Student: A leucine in a loop near the target's C-terminus sits among several side chains of a nanobody binder. The target is the PRC barrel domain of ribosome maturation factor RimM from Thermosynechococcus vestitus.

Target sequence: ANEYHLMDLIGLAVYHQGERVGEVVGLVNAGNDLLEVQLLDPAPKAPQSVYIPFVPAIVPVVDLAARRIEIDPPLGL

Starting nanobody, numbered sequentially along its chain: QLQLVESGGGLVQAGGSMRLSCAASRNIIVDTMGWHRQAPGKQRELVAKIFLGGTDYADSVKGRFTISRDNTKNTVYLQMNSLKVEDTAVYYCAATQLTTLDLYWGQGTQVTVSS

Structure prediction before any mutation:
């Protein structure tokens, strides 16, 4: 079951290892749920957002009270 | 689809420094990038990873190694300071395309730390 509604997720700050990397702006289903994260200060001609699989292994912390999420993007599985 | 080419390895004395580079064949801005290493007779282990502005390090290298990247050059770096003999290994550049979780490896570069 989906434990979160889109309205709860929009605007959450996205952190990786204590560094803010972006903000949740959407949730897209493309076979699985993907968080759409708008990047913090993207370079010109660079991607403005990234799609992150919304699963506990990659998004281990969702803190609605603090208005933040923490991600652990894998390198090698 | 994604090719990774490491450079910068070689022989260095303990206490010394070395910088590894990894050139990617496309922009890597939204990929998880990093380094693994494999010492003789040991399992390949994660050394460092970077995703956007966030980094993570193996405990054995914290404070000594720094991962960084230059997105204009599609290049990831590993600055290795205060090198120890136990850092001797083949270092592999790696990338995970986050949306698909596809994993890509370079061919590796040897780092040898002599006492």
């Amino acid at each position: 079951a989906n434990e979160y509604h889109l309205m709860d997720l929009i605007g959450l700050a996205v952190y990786h290892q204590g560094e803010r990397v972006g903000e949740v702006v959407g949730l897209v289903n493309a076979g699985n749920d993907l968080l759409e994260v708008q990047l913090l200060d993207p370079a010109p001609k660079a991607p403005q957002s990234v799609y992150i699989p919304f699963v506990p292994a990659i998004v281990p912390v969702v803190d609605l009270a603090a208005r933040r999420i923490e991600i652990d993007p894998p390198l090698g599985l | 689809q994604l090719q990774l080419v490491e450079s910068g390895g070689g022989l260095v004395q303990a206490g010394g420094s070395m910088r590894l580079s990894c050139a990617a064949s496309r922009n890597i801005i939204v990929d998880t990038m990093g380094w693994h290493r494999q010492a003789p007779g040991k399992q390949r282990e994660l050394v460092a990873k970077i995703f956007l502005g966030g980094t993570d390090y193996a405990d054995s290298v914290k404070g000594r190694f720094t991962i960084s990247r230059d997105n204009t050059k599609n290049t990831v770096y590993l600055q290795m300071n205060s090198l120890k003999v136990e850092d001797t290994a083949v270092y592999y550049c790696a990338a995970t395309q986050l949306t698909t979780l596809d994993l890509y490896w370079g061919q590796g570069t040897q780092v040898t730390v002599s006492s």

Tutor: That leucine is target L75. The structures and outcomes here are all model predictions, so experiments might show something different.

Student: The first mutant combines V30A and T32Q in the binder's CDR1. V30 rests against target P47 and V50, while T32 touches P73, P74 and L75 and hydrogen-bonds to the P74 backbone. Which way would binding move?

Tutor: Sharply downward, most likely. No reliable bound arrangement emerges, and neither edit can be blamed individually.

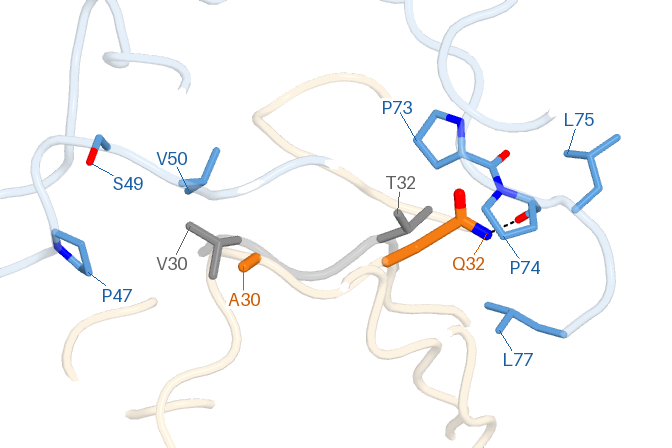
Binder edits V30A and T32Q near target P47, V50 and P74, with old side chains gray, new ones orange and target residues blue. Throughout, dashed lines are the polar contacts of just the one model drawn; the description keeps to bonds found in a majority of the models.

Student: Binder L101, in CDR3, lies against target I58 and P74. Is L101G a gain, a loss or neutral?

Tutor: A large predicted loss. Its placement is uncertain, but glycine has no side chain, so it presumably leaves that nonpolar patch uncovered and may loosen the loop.

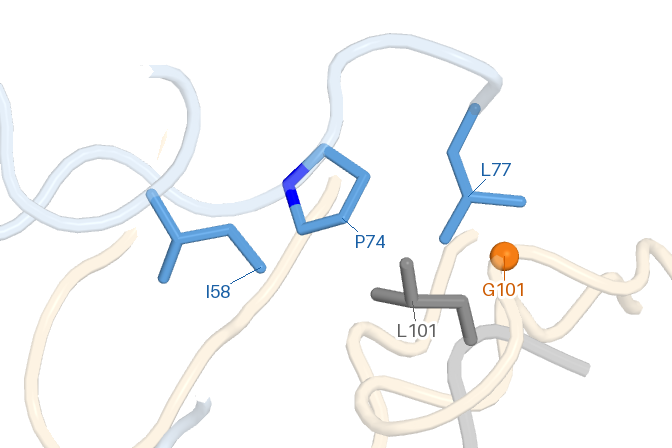
Binder edit L101G beside target I58, P74 and L77.

Student: Nearby, binder L98 contacts target I52, P53, I58 and P73. Does L98V leave binding intact?

Tutor: No, it is predicted to impair binding severely. There is no dependable structure to inspect, though the shorter valine may fail to reach into this hydrophobic cluster.

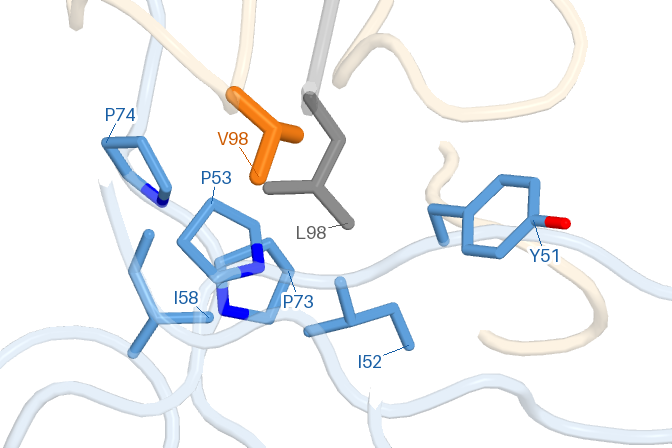
Binder edit L98V among target I52, P53, I58 and P73.

Student: Binder A94, at the start of CDR3, sits against target L75. What is the net effect of A94Y?

Tutor: A heavy loss in computed binding, with no convincing complex. A tyrosine ring probably needs more room than L75 leaves.

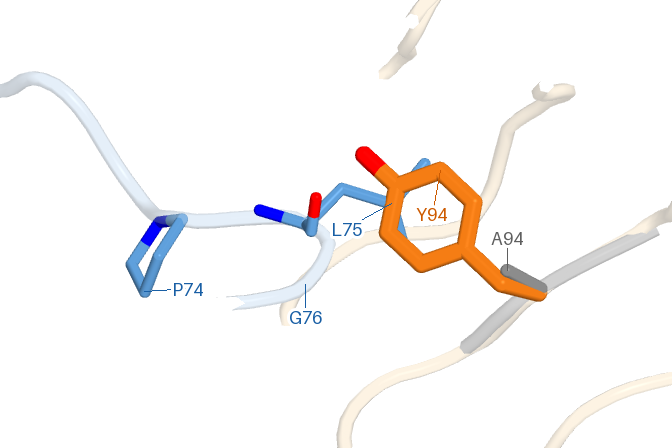
Binder edit A94Y, overlaid on the earlier design's pose, with target P74, L75 and G76.

Student: T32I changes only the binder threonine that hydrogen-bonds to target P74. If built, would it beat the starting design?

Tutor: Probably not; it would fall far short. Its contacts are unresolved, but isoleucine adds bulk and lacks the hydroxyl. Both replacements tried here are larger than threonine, suggesting a need for a compact polar group.

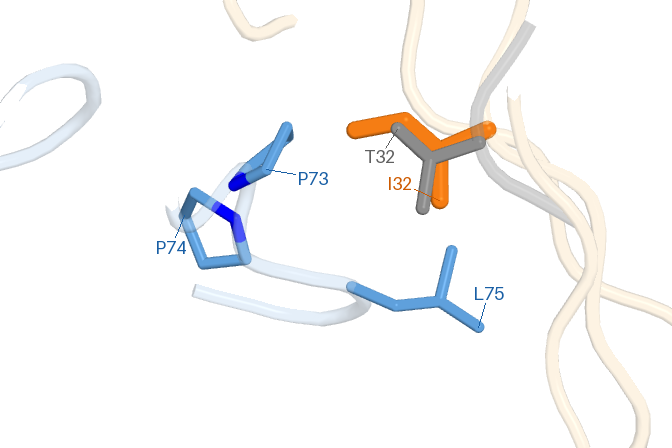
Binder edit T32I next to target P73, P74 and L75.

Student: In CDR2, binder T55 only grazes target H16 and Q17. Where would T55A take binding?

Tutor: Upward, most likely, so this mutant becomes the current lead. A55 still only skims those residues, while binder T99 now packs against target Y51. A smaller side chain may let the binder settle differently, though the local contacts don't explain the gain.

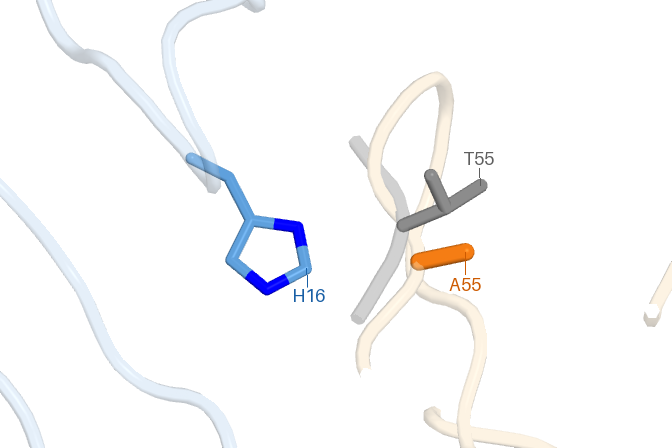
Binder edit T55A near target H16.

Student: Keeping T55A, how would you label A95V? That binder alanine in CDR3 hardly meets target L75.

Tutor: A predicted loss. Valine makes no more of L75, and three contacts disappear: binder I29 with target P47, binder L98 with I52, and binder T99 with Y51. The branched side chain may shift the neighbouring loops.

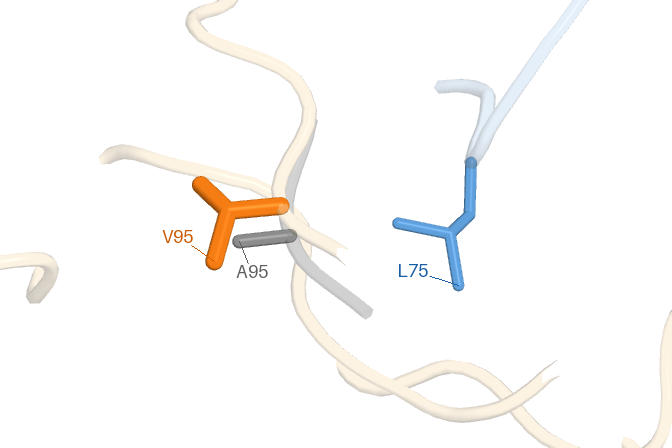
Binder edit A95V beside target L75.

Student: Binder G53 in CDR2 brushes target E19, and binder A94 rests on L75. Does binding survive G53R together with A94K?

Tutor: No, modelled binding drops steeply, and no trustworthy pose remains. A long, charged lysine beside L75 is a plausible cause, given A94Y, but this pair cannot separate the edits.

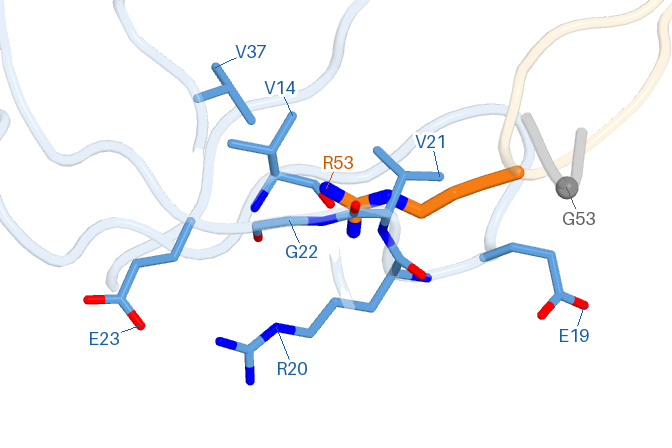
Binder edit G53R, overlaid on the earlier design's pose, near target E19, R20 and V21.

Student: Binder I29, in CDR1, leans on target A46 and P47. What does I29A do overall?

Tutor: It brings a predicted net gain and joins T55A in the current lead. A29 only grazes target A43 and A46, but binder N27 now meets A46, and binder A55 gains a backbone hydrogen bond to target Q17. Trimming the side chain may allow a better fit elsewhere.

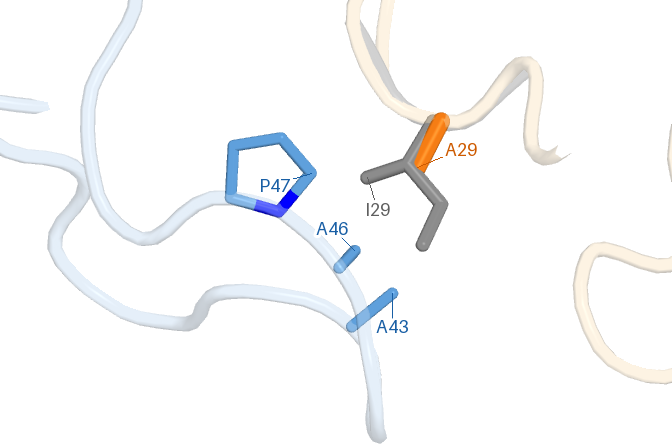
Binder edit I29A with target A43, A46 and P47.

Student: Binder G54, in CDR2, makes only glancing contact with target H16 and Q17. Would G54H outdo the current lead?

Tutor: Probably not; it would trail by a wide margin. Histidine touches target H16, E19 and V21 and hydrogen-bonds to E19, and binder L101 picks up P74. However, the new contacts of binder N27 and A55 vanish. The turn may need glycine's flexibility more than extra contacts.

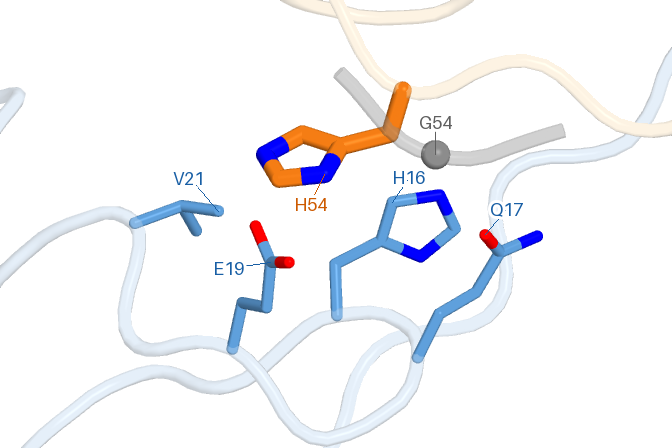
Binder edit G54H among target H16, Q17, E19 and V21.

Student: Suppose the current lead acquires A29V and G53R. Binder A29 skims target A43 and A46, and G53 has no steady partner. Which direction does binding go?

Tutor: Up, by prediction, and both edits are carried forward. V29 rests on target P47, R53 forms a salt bridge with target E19, and binder F51 picks up V50. Binder N27 loses A46, and L98 loses I52 and P53. The charge pairing is an appealing explanation, but this mutant alone cannot assign credit.

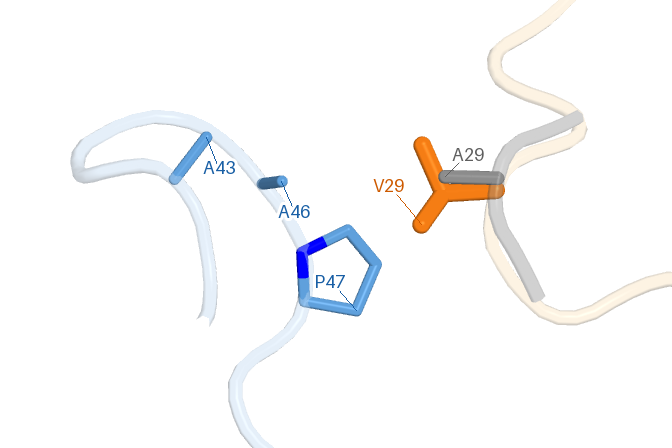
Binder edit A29V near target A43, A46 and P47.

Student: With binder V29 on target P47 and binder A95 scarcely reaching L75, is V29K plus A95M a gain, a loss or neutral?

Tutor: A large computed loss. K29 merely brushes target A43, A46 and Q48, and M95 stays marginal at L75. Binder L98 and T99 gain contacts with target I52, L34 and Y51, but binder V30 loses P47 and F51 loses V50. Poorer packing there may outweigh the gains, and either edit could be responsible.

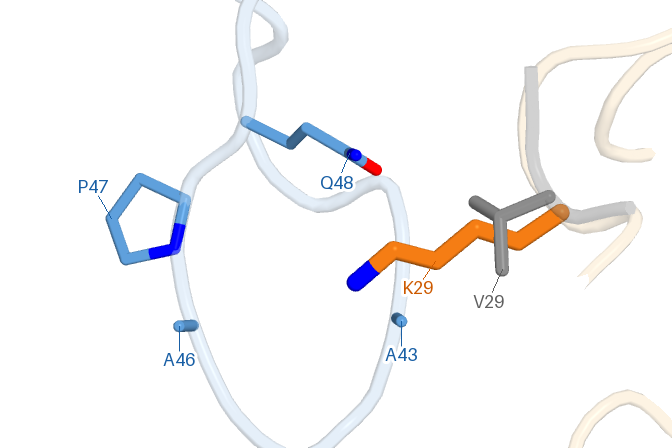
Binder edit V29K beside target A43, A46, P47 and Q48.

Student: In CDR3, binder T96 touches target P74 and L75 and hydrogen-bonds to the G76 backbone. Does T96V preserve binding?

Tutor: No, it is expected to weaken it. Valine keeps the packing, and binder L52 gains target L39, but the hydrogen bond is gone. Since valine and threonine have similar shapes, the missing hydroxyl is the likely cause.

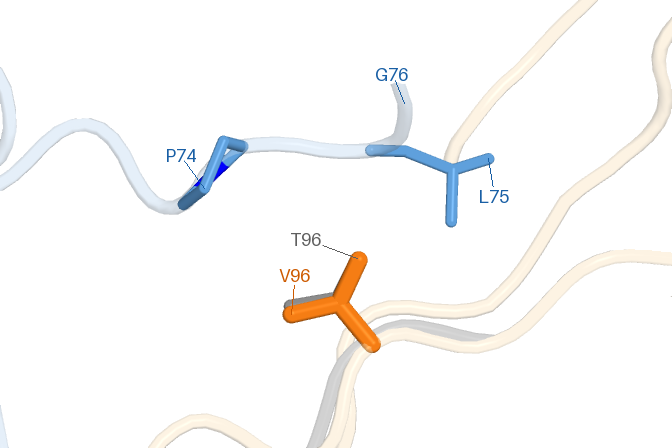
Binder edit T96V against target P74, L75 and G76.

Student: Binder R53 pairs with target E19. What is the net effect of reverting it with R53G?

Tutor: A large loss in predicted binding. Glycine has no stable partner, and binder F51 loses target V50, although L52 gains L39. Because V29 stays, this isolates the arginine's contribution, which probably comes through its salt bridge.

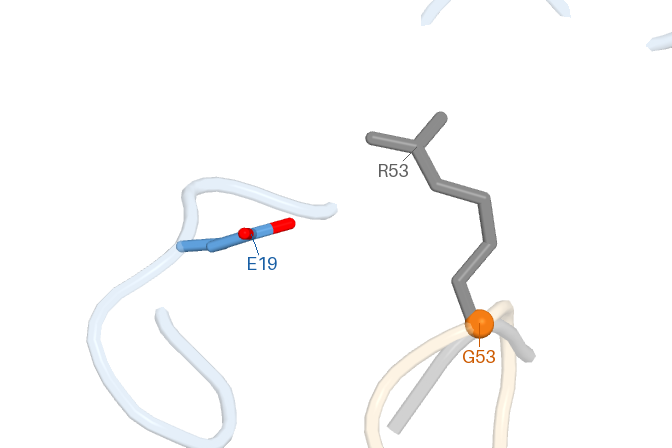
Binder edit R53G near target E19.

Student: Binder A55 makes a backbone hydrogen bond to target Q17. Would an A55H mutant bind better than the current lead?

Tutor: Probably not; it would be far weaker. Histidine loses that bond and hardly touches target H16 and Q17. Alanine outranks both threonine and histidine, so small size seems to suit this spot.

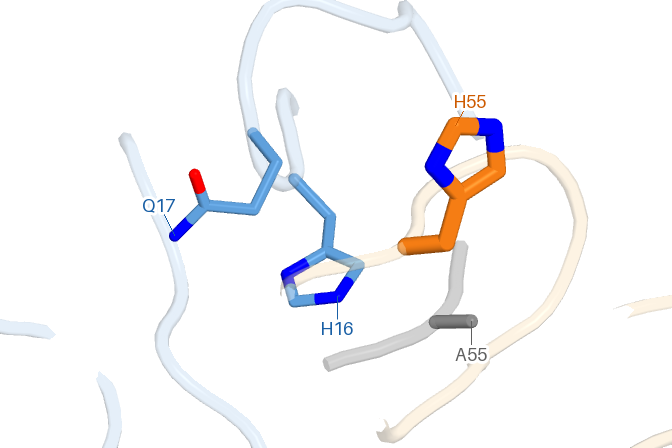
Binder edit A55H beside target H16 and Q17.

Student: And if R53H replaces the binder arginine that bridges to target E19, where does binding head?

Tutor: Far downward, most likely, with no well-defined complex. Histidine is shorter and mostly uncharged at neutral pH, so, like glycine, it probably cannot supply the salt bridge.

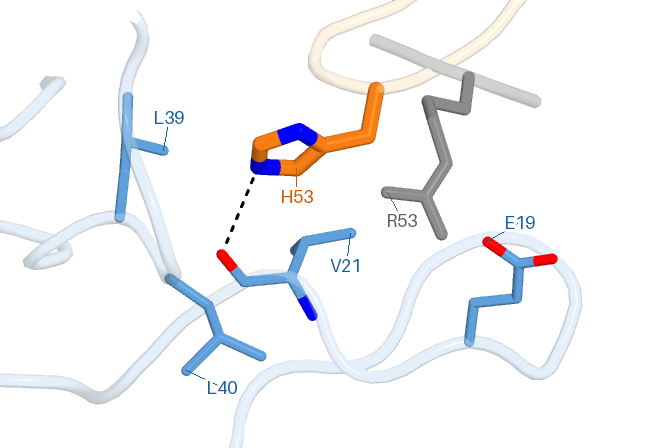
Binder edit R53H with target E19, V21, L39 and L40.

Student: Which design comes out best overall?

Tutor: The one carrying I29V, G53R and T55A. Its predicted binding is far better than the start's, and its interface is modelled with confidence.

Its sequence is: QLQLVESGGGLVQAGGSMRLSCAASRNIVVDTMGWHRQAPGKQRELVAKIFLRGADYADSVKGRFTISRDNTKNTVYLQMNSLKVEDTAVYYCAATQLTTLDLYWGQGTQVTVSS

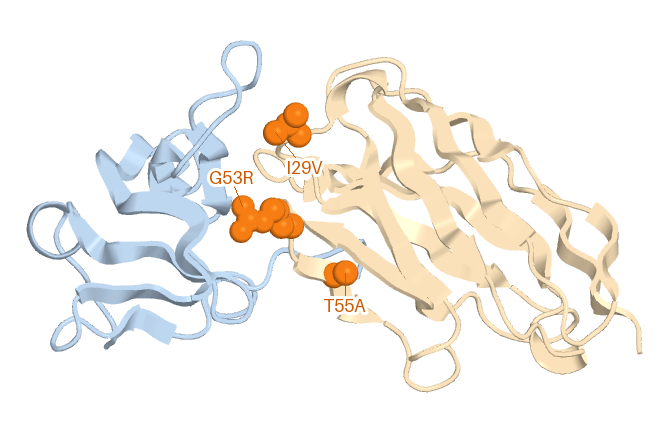
The whole final complex, with the target pale blue, the binder pale orange and side chains that differ from the start as orange spheres.

Student: So what does this target want from a binder?

Tutor: The predictions favor a close fit around the target loop from D72 to G76. That means a small alanine at binder position 94 against L75, and threonines at 32 and 96 to hydrogen-bond with the loop's backbone. On the adjoining hydrophobic surface, they favor leucines at binder positions 98 and 101.

In CDR2, they favor arginine at 53 facing target E19, followed by glycine and alanine. Binder position 29 is less settled: valine covers target P47, but is never shown to beat alanine by itself. Binder K49 pairs with target D72, and binder F51 contacts H16, V50, I71 and P73, though neither is varied.

The predictions argue against adding bulk at binder positions 54, 55, 94 or 95, shortening those two leucines, or giving up the threonine hydroxyls or the arginine.